# Tuning a minibinder against an abasic site processing protein

The starting design was a 66-residue minibinder that laid two helices across a loop-rich surface of an abasic site processing protein from a Gammaproteobacteria bacterium. All structures and binding effects here were computed, and would need experiments to confirm them.

Target: MCGRFSSALKPSNAWLEFMQEWPDELFERYNVSPASQIGVFVEGKCHAMRWGLVPSWSKAISTKYATFNARIESIESKPAFRNAWRSNQKCLIPALGYYEWQAEQGEKQPYFLTSEDGEPLVFAGLWDECRFGDATLKSCTIITTESKGSLQHLHSRMPVMLSVELARQWLQSKEDKSLLLDGGLTDFNVYRVDKRVNNSREEAKELISPI

Starting binder: DWDEQEEEYDANLPIAIKAARKYFKNNPGLSGVSDETIEQIAFIALMQAYDNGDPKGHMKFIKKLI

The binder's first helix offered acidic side chains to the target's Arg71 and Lys78. Its second covered the target's Trp57 and Tyr65 with mostly hydrophobic residues, flanked by more acids. Each trial altered the parent sequence, meaning the best binder so far.

## 1. Aspartate 3 to glutamate, glutamine 40 to leucine

In the first helix, Asp3 hydrogen-bonded to the target's His155 and Met1 backbone. In the second, Gln40 lay against the target's Trp57. Swapping in both left a far weaker predicted binder. No reliable pose emerged, and the two effects could not be separated.

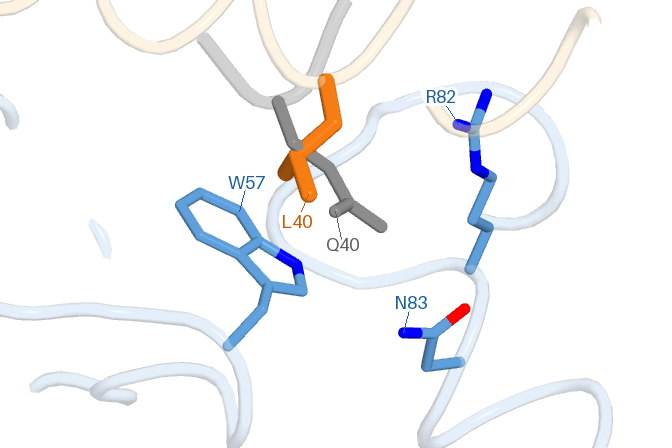
Glutamine 40 (gray) to leucine (orange), with the target's Trp57, Arg82 and Asn83 in blue. The close-ups each come from a single predicted structure, whose polar contacts are dashed; the description keeps to bonds found in a majority of the models.

## 2. Aspartate 10 to alanine, glutamate 36 to histidine

First-helix Asp10 formed salt bridges with the target's Arg71 and Lys78, as second-helix Glu36 did with its Arg86. Against the parent sequence, the variant lost heavily on predicted binding and could not be placed with confidence. Removing two acids probably undermined the charge pairing.

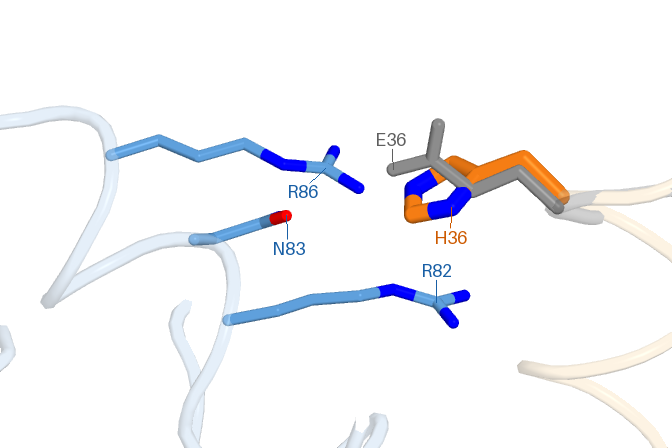
Glutamate 36 to histidine, overlaid on the parent's pose near the target's Arg82, Asn83 and Arg86.

## 3. Glutamate 7 to aspartate, leucine 13 to glutamate

Along the first helix, Glu7 had no steady partner, while Leu13 touched the target's Pro79. Under these swaps, the modelled interface became stronger, and both were kept. Asp7 now formed a salt bridge with the target's Arg71, and Glu13 with its Lys78, suggesting that this basic patch had room for more acidic partners.

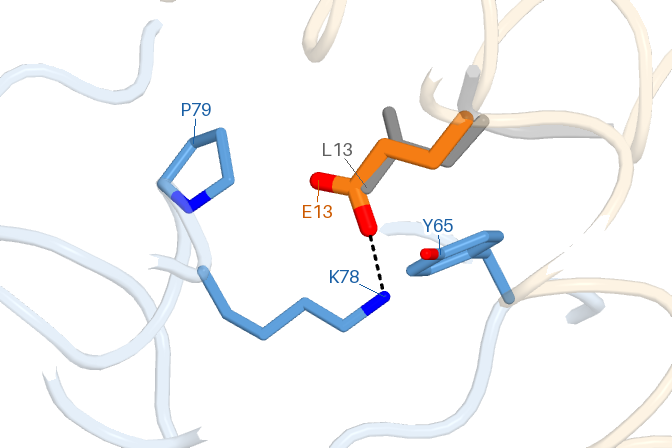
Leucine 13 to glutamate, beside the target's Tyr65, Lys78 and Pro79.

## 4. Glutamate 39 to leucine, tyrosine 50 to asparagine

In the second helix, Glu39 paired with the target's Arg82, and Tyr50 rested on its Lys64 and Tyr65. The prediction marked this variant as sharply affinity-lowering, with no dependable pose. Losing the salt bridge, the broad aromatic surface or both could explain it.

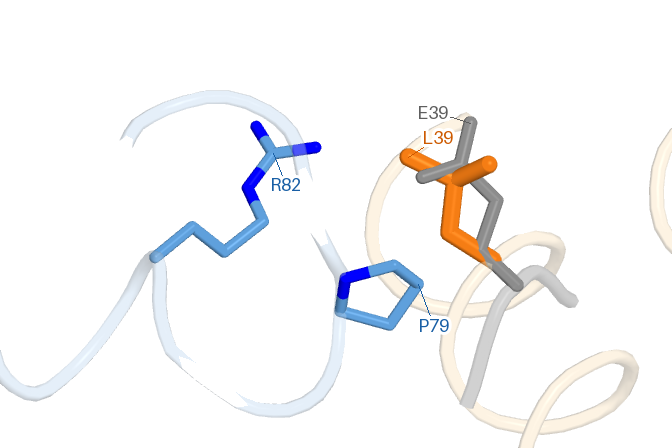
Glutamate 39 to leucine, near the target's Pro79 and Arg82.

## 5. Glutamine 5 and tyrosine 9 to phenylalanine

In the first helix, Gln5 grazed the target's Lys64. Tyr9 hydrogen-bonded to the target backbone at Lys64 and Ala66 and leaned on Tyr65 and Ala66 in that loop. Carrying both swaps, the binder was expected to bind far worse. Its placement became uncertain, perhaps because phenylalanine offers no hydrogen bond donor.

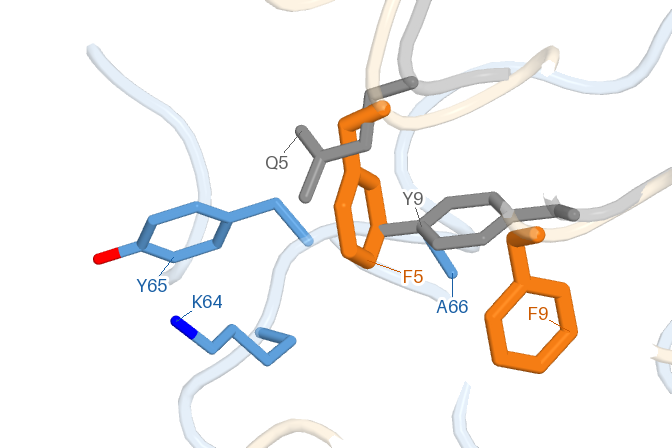
Glutamine 5 and tyrosine 9 to phenylalanine, by the target's Lys64, Tyr65 and Ala66.

## 6. Glutamate 6 to valine, aspartate 10 to glycine

Both first-helix acids paired with the target's Arg71, and Asp10 also with its Lys78. Introducing these swaps greatly lowered predicted affinity and left no convincing pose. Two charges were gone, and flexible glycine may also have loosened the helix.

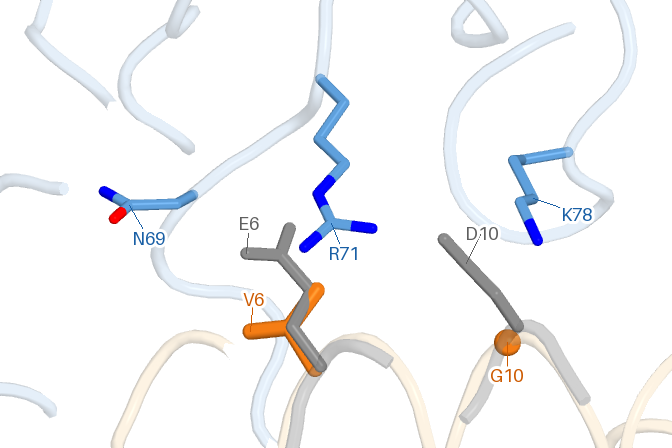
Glutamate 6 to valine and aspartate 10 to glycine, overlaid on the parent's pose near the target's Asn69, Arg71 and Lys78.

## 7. Glutamate 13 to leucine, aspartate 51 to lysine

Glu13 bridged to the target's Lys78, while second-helix Asp51 hydrogen-bonded along its loop from Ser62 to Lys64. Swapping in leucine and lysine made a much weaker binder in the model, with no trustworthy pose. Leucine 13 had been tolerated at the start, so suspicion fell on lysine 51, which could not accept aspartate's hydrogen bonds.

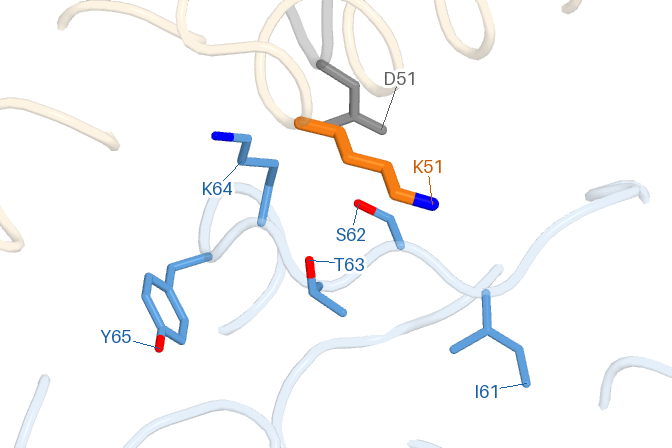
Aspartate 51 to lysine, along the target loop from Ile61 to Tyr65.

## 8. Tyrosine 9 to phenylalanine

This swap removed only the hydroxyl linking Tyr9 to the target backbone. Against the parent sequence, it lost on predicted binding. Phe9 made no steady contact, and some second-helix contacts with the same target loop disappeared, despite gains around the target's Met1. The hydroxyl had apparently anchored the ring.

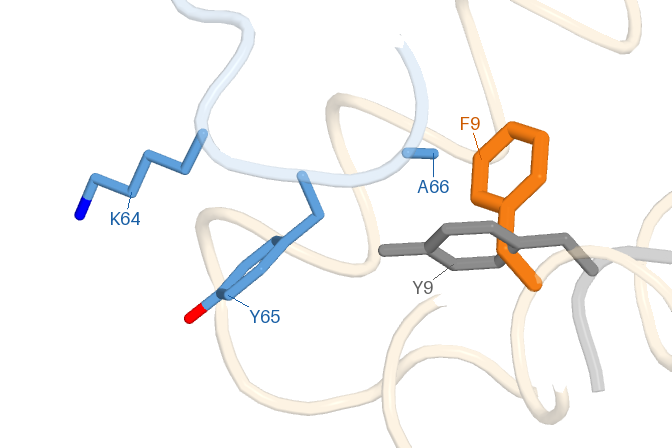
Tyrosine 9 to phenylalanine, beside the target's Lys64, Tyr65 and Ala66.

## 9. Glutamine 40 to alanine

The binder's Gln40 lay against the target's Trp57. Under this single swap, the computed interface became far weaker, with no reliable pose. Alanine was probably too short to reach the ring, though one contact hardly explained so large an effect. Leucine had also fared badly here, alongside another swap, so polarity may have mattered too.

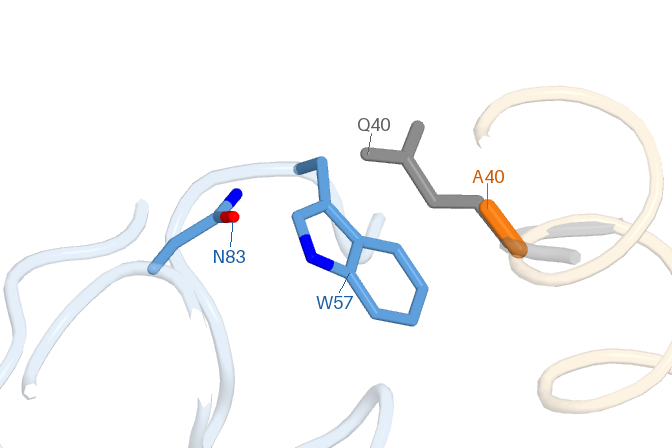
Glutamine 40 to alanine, near the target's Trp57 and Asn83.

## 10. Glutamate 6 to phenylalanine, glutamate 36 to aspartate

Glu6 paired with the target's Arg71, while Glu36 by now only brushed its Arg82 and Asn83. The variant was predicted to be affinity-enhancing and became the parent sequence. Phe6 nestled among the target's Met1, Ala66, Phe68 and Asn69, and Asp36 formed a salt bridge with its Arg82. Either could have helped. The binder's Asp7 and Asp10 probably made the charge at position 6 dispensable.

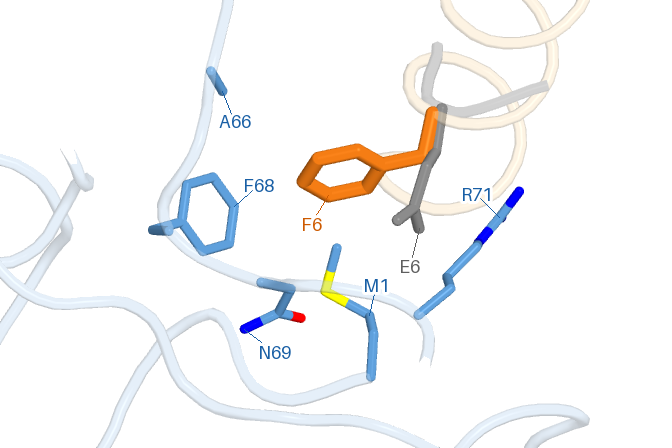
Glutamate 6 to phenylalanine, with the target's Met1, Ala66, Phe68, Asn69 and Arg71.

## 11. Tyrosine 9 to aspartate

The binder's Tyr9 still hydrogen-bonded to the target backbone at Lys64 and Ala66. Carrying aspartate there, the binder was predicted to bind far worse, and its pose was unresolved. Short and negatively charged, aspartate was probably a poor partner for backbone carbonyls.

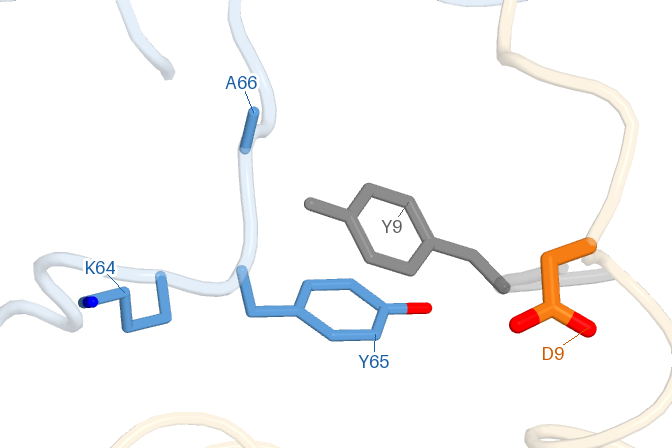
Tyrosine 9 to aspartate, overlaid on the parent's pose by the target's Lys64, Tyr65 and Ala66.

## 12. Tyrosine 9 to glutamine

The same loop-binding tyrosine next gave way to a neutral amide. Introducing glutamine raised predicted affinity, and the swap was kept. Gln9 retained contact with the target's Tyr65 and Ala66, including the Ala66 backbone hydrogen bond, while the binder's Gln5 took over the bond to the target's Lys64. Taken with phenylalanine and aspartate, this suggested that position 9 needed a hydrogen bond donor with enough reach, rather than a ring.

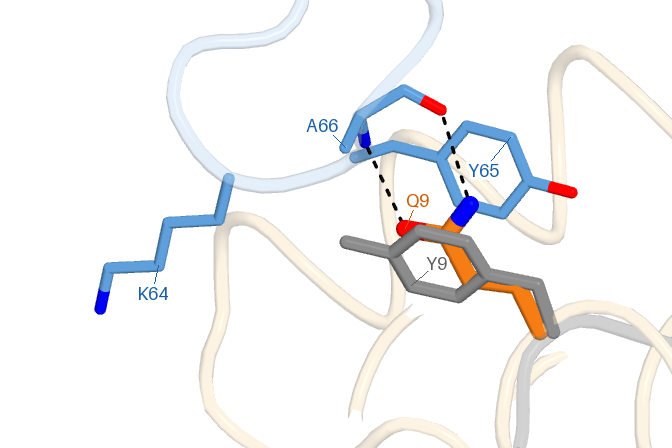
Tyrosine 9 to glutamine, beside the target's Lys64, Tyr65 and Ala66.

## 13. Tryptophan 2 to methionine, glutamine 5 to isoleucine

Early in the first helix, Trp2 covered the target's Met1, Ala66 and Phe68, and Gln5 bonded to its Lys64 backbone. Swapping in both left predicted binding about equal, so the parent sequence stayed. Met2 kept two of tryptophan's partners, while Ile5 lost the hydrogen bond. New packing by the binder's Asp3 against the target's Met1 and His155 may have compensated.

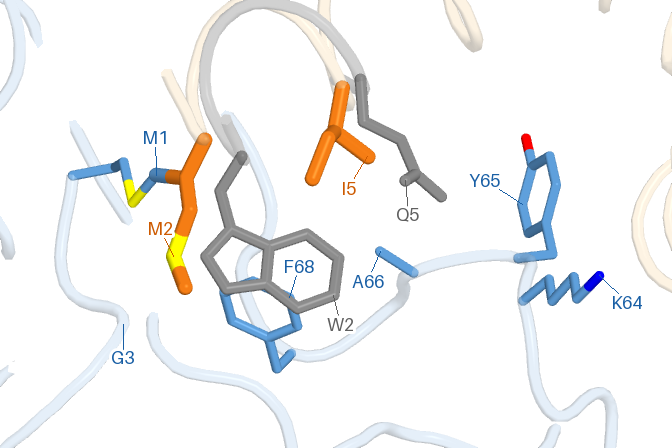
Tryptophan 2 to methionine and glutamine 5 to isoleucine, near the target's Met1, Lys64, Ala66 and Phe68.

## 14. Aspartate 10 and glutamate 39 to glutamine

Asp10 paired with the target's Arg71 and Lys78, and Glu39 with its Arg82. Against the parent sequence, the neutral pair lost badly on computed binding. Gln10 hydrogen-bonded to the target's Lys78 and Gln39 to its Arg82, but the binder's Glu13 also lost its salt bridge. Hydrogen bonds seemingly could not replace charge at one or both sites.

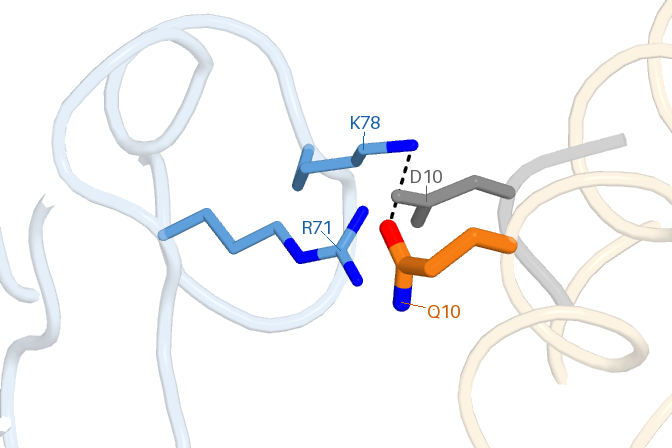
Aspartate 10 to glutamine, with the target's Arg71 and Lys78.

## 15. Threonine 37 to arginine, phenylalanine 43 to methionine

In the second helix, Thr37 had no lasting target contact, while Phe43 sat among the target's Trp57, Tyr65, Pro79 and Ala80. Carrying both swaps, the binder was predicted to bind better, and both were kept. Arg37 only skimmed the target's Trp57, Met43 retained all of phenylalanine's partners but Ala80, and a few contacts elsewhere vanished. The contacts did not explain the gain.

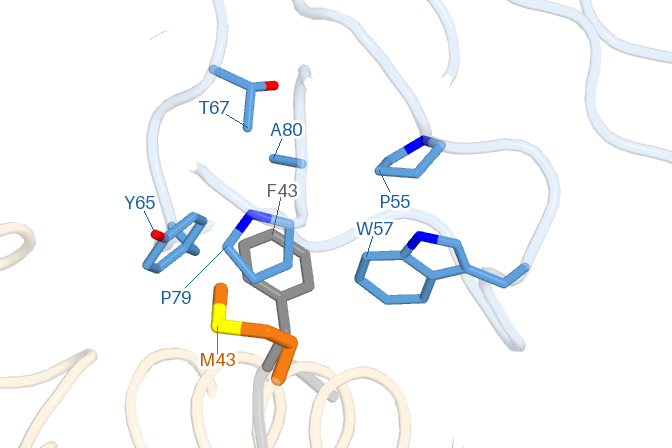
Phenylalanine 43 to methionine, among the target's Trp57, Tyr65, Pro79 and Ala80.

## What this target wants

The best design combined the swaps from trials 3, 10, 12 and 15. It had a confidently modelled interface and was predicted to bind far better than the start.

Final binder: DWDEQFDEQDANEPIAIKAARKYFKNNPGLSGVSDDRIEQIAMIALMQAYDNGDPKGHMKFIKKLI

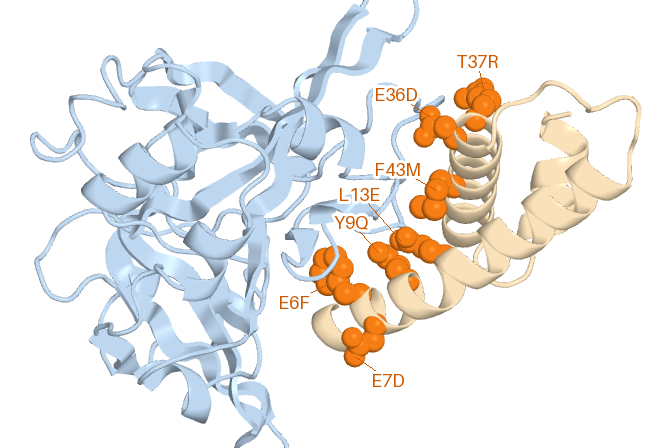
The final complex, with the target pale blue, the binder pale orange and side chains changed from the start as orange spheres.

The predictions favored acids at binder positions 7, 10 and 13, facing the target's Arg71 and Lys78, and at 36 and 39, facing its Arg82. They favored large hydrophobic side chains at 2 and 6, near the target's Phe68. The binder's Gln40, Met43, Ile44, Leu46, Met47 and Tyr50 covered the target's Trp57 and Tyr65, although 44, 46 and 47 were never varied. Along the target loop from Ser62 to Ala66, the preferred partners were a long, neutral hydrogen bond donor at 9 and aspartate at 51.

The clearest swaps to avoid, each tested alone, were phenylalanine or aspartate at 9 and alanine at 40. Paired swaps also argued, less directly, against giving up the acids at 10, 39 and 51 or the ring at 50.